# Designing a minibinder for RraB

The target is ribonuclease E inhibitor RraB from an unclassified Nocardioides, possibly a single domain of it.

Target sequence: MPIERPRPPQRPFDTGHAGDDEQLTQMSEQRHLVTPRRWTHFLFFPDEAVAHAVGAERGVEWQIDVLATPDSSGWTLQLTRDAVQVSALAVKQARADFTVLAQSRGGEYDGWRAWL

Starting binder: DKIKKIVKKVIKVLKKLIKYTTSKRVKKGLKIVIKFLAKVFGVDVDVDDDDDDDYTYEEYLDIANSIADYLHLYNREASFPLNTVMNYLQAQQ

Predicted starting complex, target first:
Amino acid sequence: MPIERPRPPQRPFDTGHAGDDEQLTQMSEQRHLVTPRRWTHFLFFPDEAVAHAVGAERGVEWQIDVLATPDSSGWTLQLTRDAVQVSALAVKQARADFTVLAQSRGGEYDGWRAWL
Amino acid sequence: DKIKKIVKKVIKVLKKLIKYTTSKRVKKGLKIVIKFLAKVFGVDVDVDDDDDDDYTYEEYLDIANSIADYLHLYNREASFPLNTVMNYLQAQQ
């Protein structure tokens, strides 16, 4: 009589970005995609002033923080929203939108994190 | 030996946080801090060795403080043990 209540992880995600797919898979395995989460995006800029300027444009919609990158290579603009249902679609859309935003000002989108 | 137990807990949390971010710069900083704390406090760790870091002690402290700031903003529960360790290290100066 098999006991099969624990399911294997959900099927692989296909957002078009391998790192995002892996992150979503790990979150799904821990059931972290079931509930809304605080969700942070990282936009990297070499210049602190640029990070602040981009953040100021978004400050109505997002919680804005500018910190030196943890590896000391530049500056990270952090854009955070509370109570977000993190999904493959949301991740794919956010990467597309923030990549354009960051690149338009000489930066790059450096991924995202959901809070535990 | 209370601090060593806290350091082991911090390292475990930082390893978990590596799994939950797609930021390569945040992942790199987390790995740097894990290796730094492991060396300072004599804790064995199994960390990806694709980094060949050559920072001064003060530079390691700066990176660790940057990670503490990051955790404070995003995961306060995870930030308290790291802040405790950083306060301990600063008090040794």

All structures and binding outcomes here are computed predictions, and none has been checked by experiment.

1. The starting binder has no reliable pose, so its first-helix residues L17 and Y20 have no defined partners. What do L17->I and Y20->S do? Together they are predicted to boost binding, and this design becomes the incumbent. S20 hydrogen-bonds to the backbone of target A114, while I17 grazes target R113 and L116. The small serine may let the two backbones approach, though neither substitution is tested alone here.

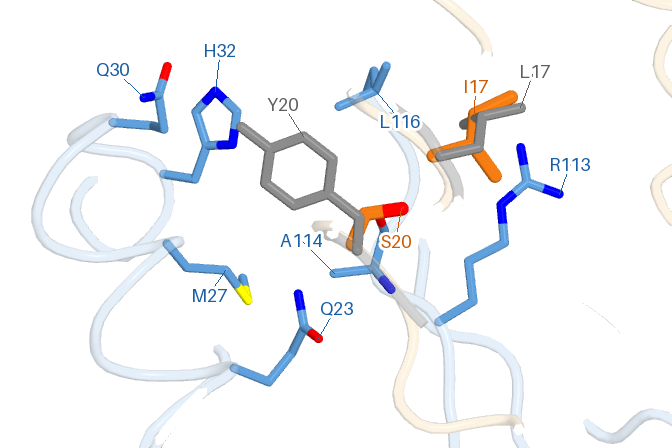
Y20->S and L17->I near target R113, A114 and L116, with old side chains gray, new ones orange and target residues blue. The close-ups each come from a single predicted structure, whose polar contacts are dashed; some don't hold up in repeat predictions, and the text doesn't count them.

2. Binder L73, in the third helix, only brushes target R113. How does L73->M fare? Predicted binding is essentially unchanged, so the incumbent stays. M73 rests against target D65 and Q78, but binder S20 loses a hydrogen bond to A114, perhaps offsetting the gain.

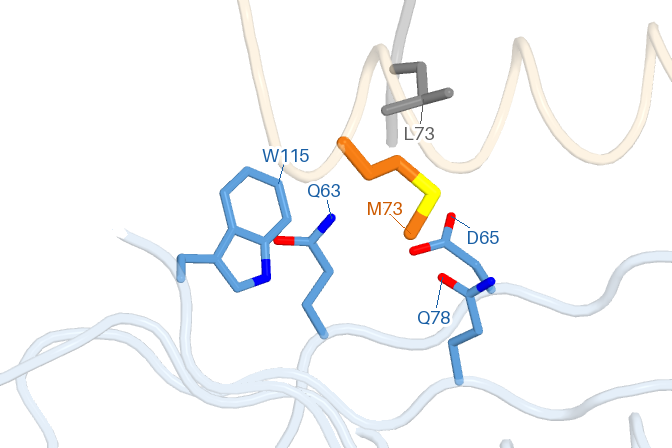
L73->M near target D65 and Q78, with the old binder laid onto the new pose.

3. The backbone of binder K19 hydrogen-bonds to target Q23, while third-helix H72 bonds to target Q78 and lies against W115. What follows from K19->E with H72->Y? The pair is computed to be unfavorable and is dropped. No reliable pose remains, so contacts cannot show which substitution is responsible.

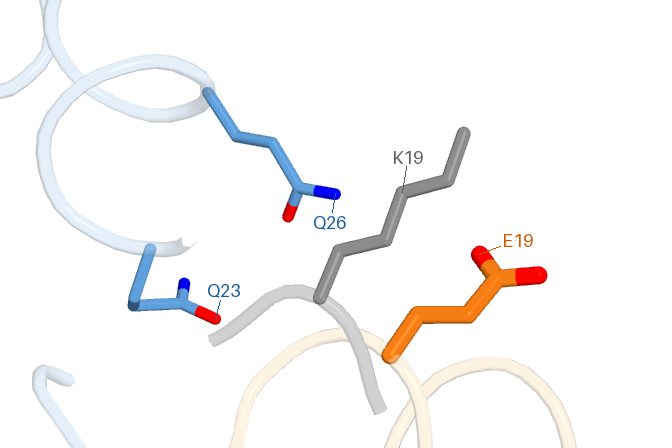
K19->E near target Q23 and Q26.

4. In the binder's third helix, I63 has no steady partner, whereas Y70 touches target F42, L67, P70 and T76 and hydrogen-bonds to T76 and Q78. What about I63->M with Y70->R? This round is predicted to boost binding greatly, and both substitutions enter the incumbent. M63 meets target P70 and D71, and R70 lies along target L67. Elsewhere, binder K19 gains a bond to target Q26, S20 trades a bond to A114 for one to R113, and L73 settles against D65, while binder L71 and H72 lose hydrogen bonds. Such scattered changes suggest that the binder reseats itself, and the credit cannot be divided.

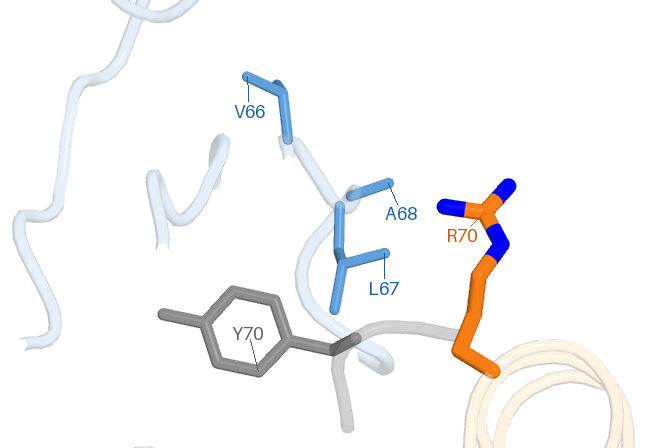
Y70->R near target V66, L67 and A68, with the old binder laid onto the new pose.

5. Binder V26, in the second helix, sits against target F42. Does V26->L matter? It is computed to be favorable and joins the incumbent. L26 has the same partner, and its longer nonpolar side chain probably covers the ring better. The gain comes even though binder R25 loses its salt bridge to target D110.

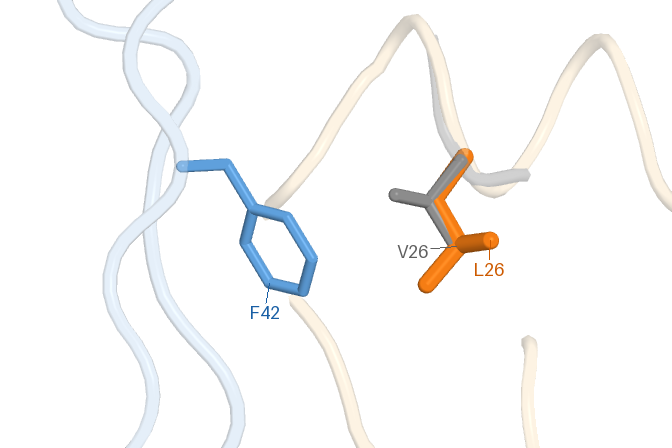
V26->L beside target F42.

6. Binder L73 now covers target D65 and L67. Its neighbor Y74 presses on target F42 and Q78, hydrogen-bonds to Q78, and binds R113 through its backbone. How do L73->E and Y74->I compare? They are predicted to diminish binding and are discarded. E73 brings negative charge close to the acidic D65, and I74 keeps only the backbone bond. Repulsion and lost packing could each contribute.

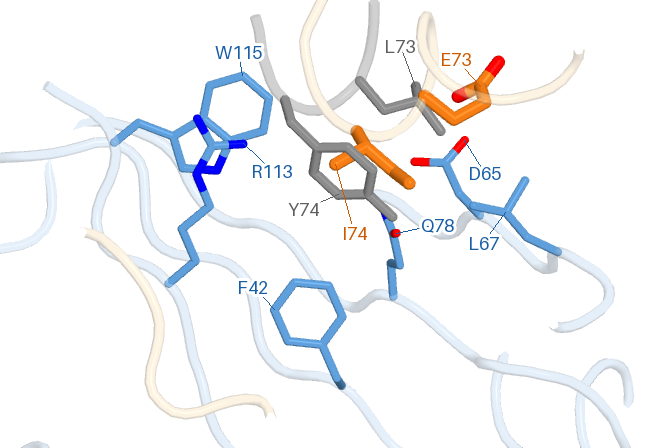
Y74->I and L73->E near target F42, D65, L67, Q78 and R113.

7. Binder K19 bonds through its backbone to target Q23 and Q26. What happens when K19->D reverses its charge? The computed effect is neutral, and K19 stays. D19 retains the Q23 bond but not the Q26 bond. A contact made by the backbone plausibly depends little on side-chain charge, which hints that H72->Y mattered more in round 3.

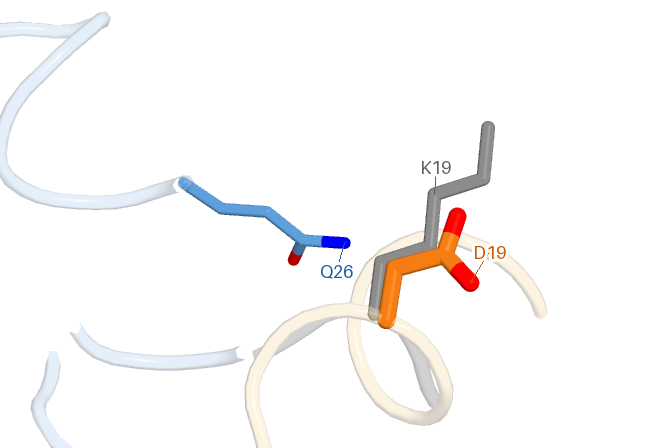
K19->D near target Q26.

8. Binder loop residue D54 has no steady partner, while Y74 engages target F42, Q78 and R113. What comes of D54->E with Y74->D? The combination is computed to be unfavorable and is set aside. E54 still finds no partner. D74 bonds to Q78 and touches target W115 but leaves F42, and binder R70 swaps a bond to the target's A68 backbone for one to Q78. Losing the aromatic ring is the likelier cause.

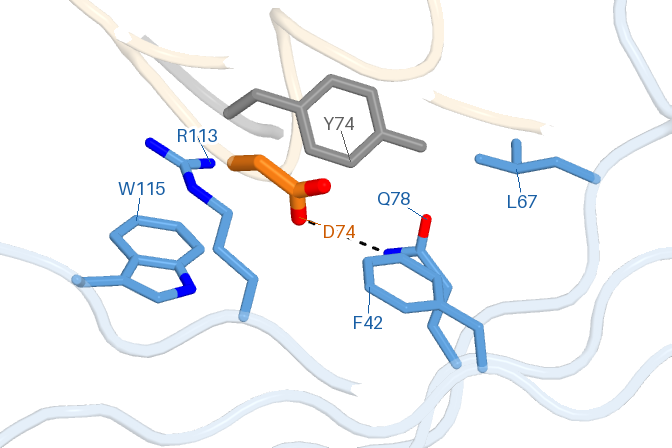
Y74->D near target F42, Q78, R113 and W115.

9. Third-helix S66 of the binder nestles against target P70, and loop residue N75 makes no lasting contact. How does the design respond to S66->N and N75->Y? The pair is predicted to diminish binding, so neither is kept. N66 only skims target T69 and P70, and Y75 hardly reaches R113. Binder R70 and Y74 lose their bonds to target A68 and Q78, suggesting that the larger side chains nudge the helix out of place.

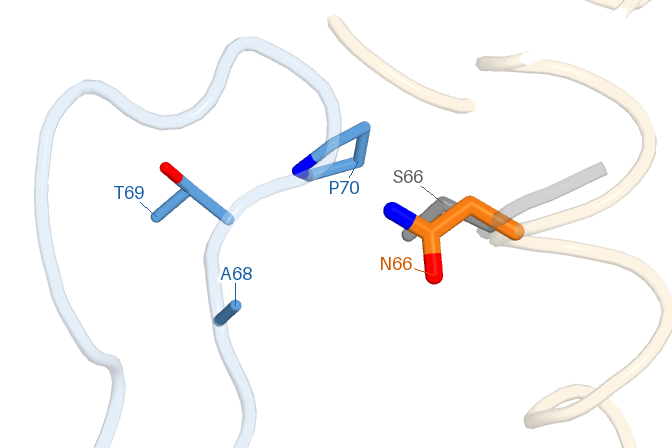
S66->N near target A68, T69 and P70.

10. Binder loop residue S23 touches target F42 and D110, bonding to both the backbone and side chain of D110, while L73 covers target D65 and L67. What is the effect of S23->T with L73->F? It is computed to be unfavorable, and the incumbent stands. T23 gives up the D110 bonds for one to the target's W112 backbone, whereas F73 keeps leucine's partners. This points tentatively to threonine's extra methyl group disturbing a close polar fit.

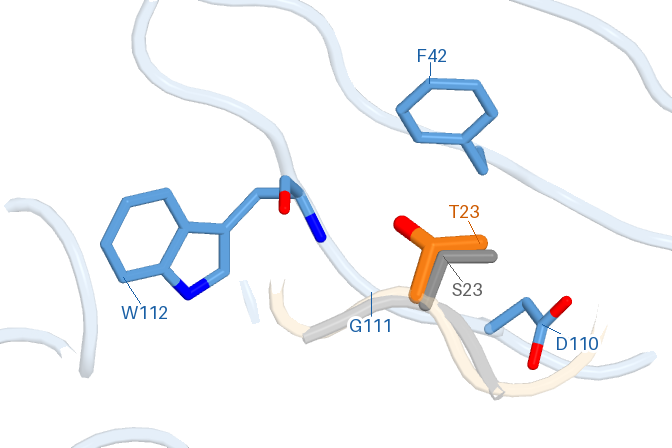
S23->T near target F42, D110, G111 and W112.

11. First-helix K16 of the binder grazes target L116, and M63 lies on target P70 and D71. What do K16->M and M63->Y bring? They are predicted to diminish binding and are not retained. M16 makes fuller contact with L116, but Y63 loses D71 and binder R70 loses its bond to target A68. A rigid ring may suit this target loop less well than flexible methionine.

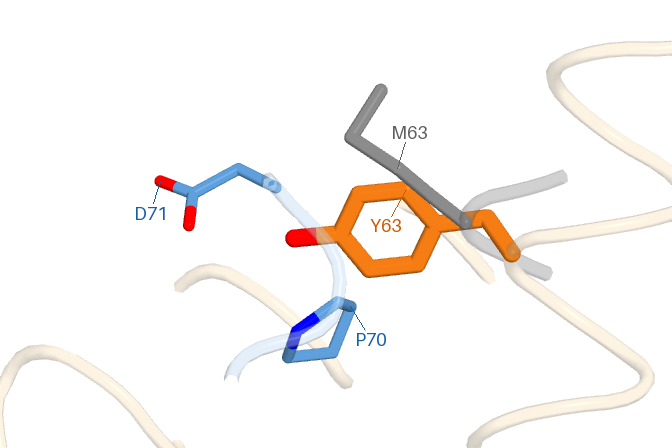
M63->Y beside target P70 and D71.

12. What does Y74->D do alone, replacing the binder tyrosine that contacts target F42, Q78 and R113? It is computed to be strongly unfavorable and is dropped. D74 forms a salt bridge with R113 and touches target W115, but F42 and Q78 are abandoned, as is binder R70's bond to target A68. The charge pair apparently cannot replace tyrosine's packing. The contacts do not settle why round 8 was milder.

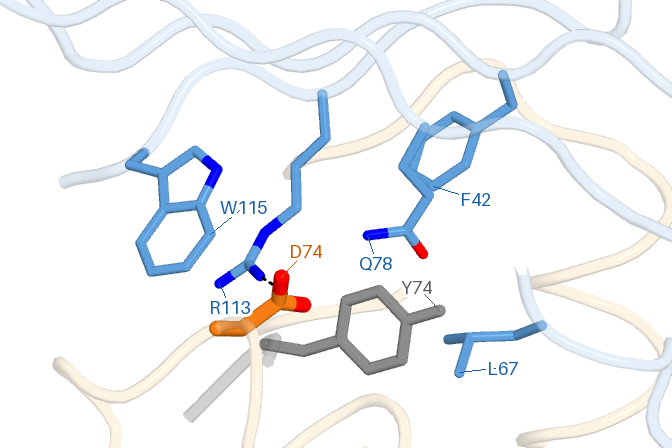
Y74->D near target F42, Q78, R113 and W115.

13. Binder I17 makes glancing contact with target R113. Does the reversion I17->L make a difference? Predicted binding holds about level, and I17 remains. Leucine touches R113 just as lightly, suggesting that Y20->S supplied most of the gain in round 1.

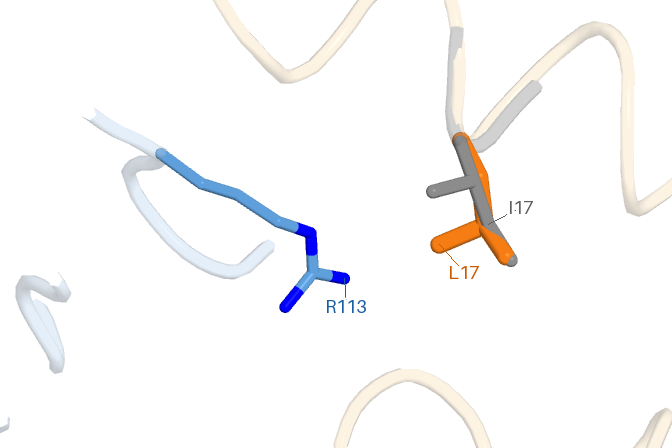
I17->L near target R113.

14. The backbone of binder K24, in the second helix, bonds to target D110, while R70 lies along target L67 and bonds to the A68 backbone. How do K24->Q and R70->F perform? They are predicted to diminish binding, leaving the incumbent in place. Q24 preserves its backbone bond. F70 cannot donate a side-chain hydrogen bond to A68 and moves onto target F42, while binder Y74 shifts to W115, losing F42 and R113. The new ring probably competes with Y74.

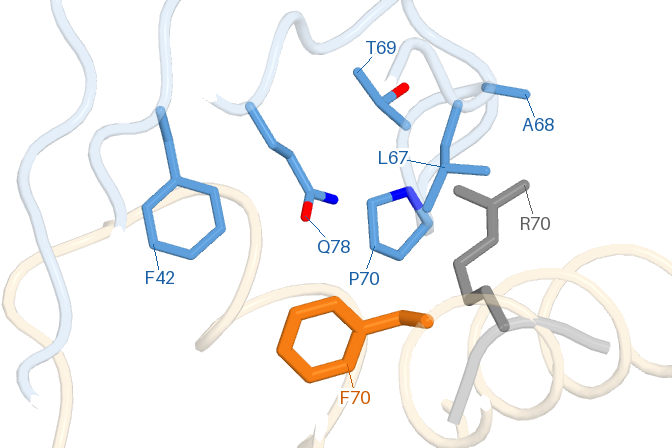
R70->F near target F42, L67 and A68.

15. Binder S23 bonds to target D110, and both it and L26 touch target F42. What results from S23->N with L26->F? The pair is computed to be highly unfavorable and is discarded. The binder no longer has a dependable pose. Enlarging both residues may overcrowd F42, but no contacts are available to confirm this.

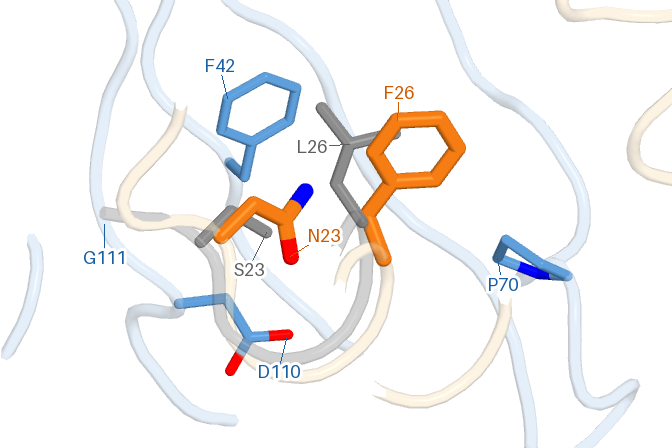
S23->N and L26->F near target F42, D110 and G111.

16. Binder K16 brushes target L116, and Y74 meets target F42, Q78 and R113. What about K16->R combined with Y74->D? This round is predicted to diminish binding sharply and is not kept. R16 is as peripheral as lysine, D74 touches only target W115, and binder R70 loses its bond to target A68. Given round 12, Y74->D is probably enough to explain the drop.

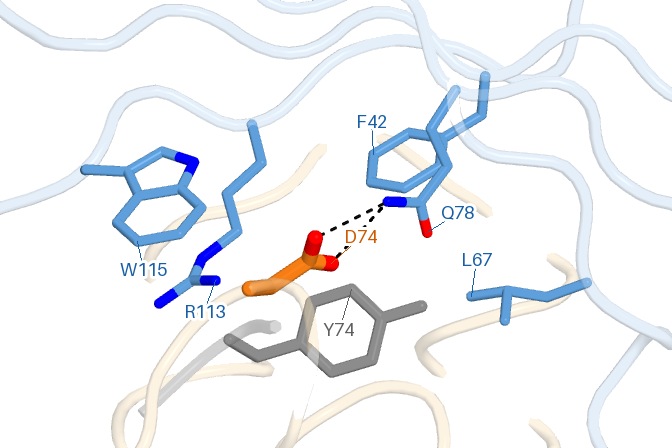
Y74->D near target F42, Q78, R113 and W115.

The best design is the incumbent from round 5, carrying L17->I, Y20->S, V26->L, I63->M and Y70->R. It has a confidently modelled interface and is predicted to bind far better than the start.

Final binder: DKIKKIVKKVIKVLKKIIKSTTSKRLKKGLKIVIKFLAKVFGVDVDVDDDDDDDYTYEEYLDMANSIADRLHLYNREASFPLNTVMNYLQAQQ

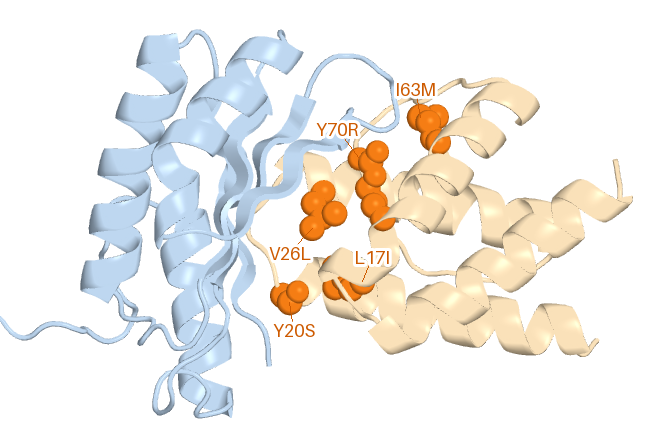
The final complex, with the target pale blue, the binder pale orange and side chains that differ from the start as orange spheres.

The predictions favor a binder that engages this target with two segments. In the first, binder residues 20 to 25 hydrogen-bond along target D110 to R113, with small serines preferred at 20 and 23. Binder T21 and T22 bond to the target's W112 backbone and R25 pairs with target E108, though these three were never varied. Next to them, binder position 26 favors leucine over valine against target F42.

In the second segment, the binder's third helix, the predictions favor tyrosine at 74 for target F42 and Q78. Less certainly, since the evidence comes largely from paired substitutions, they favor a nonpolar side chain at 73 over target L67, arginine at 70 reaching the target's A68 backbone, and methionine at 63 and serine at 66 against target P70. Binder positions 17 and 19 appear more tolerant. The clearest thing to avoid is aspartate at 74. Extra bulk at 23 and 66, aromatic rings at 26, 63 and 70, and an acid facing target D65 also appear in designs with weaker predicted binding.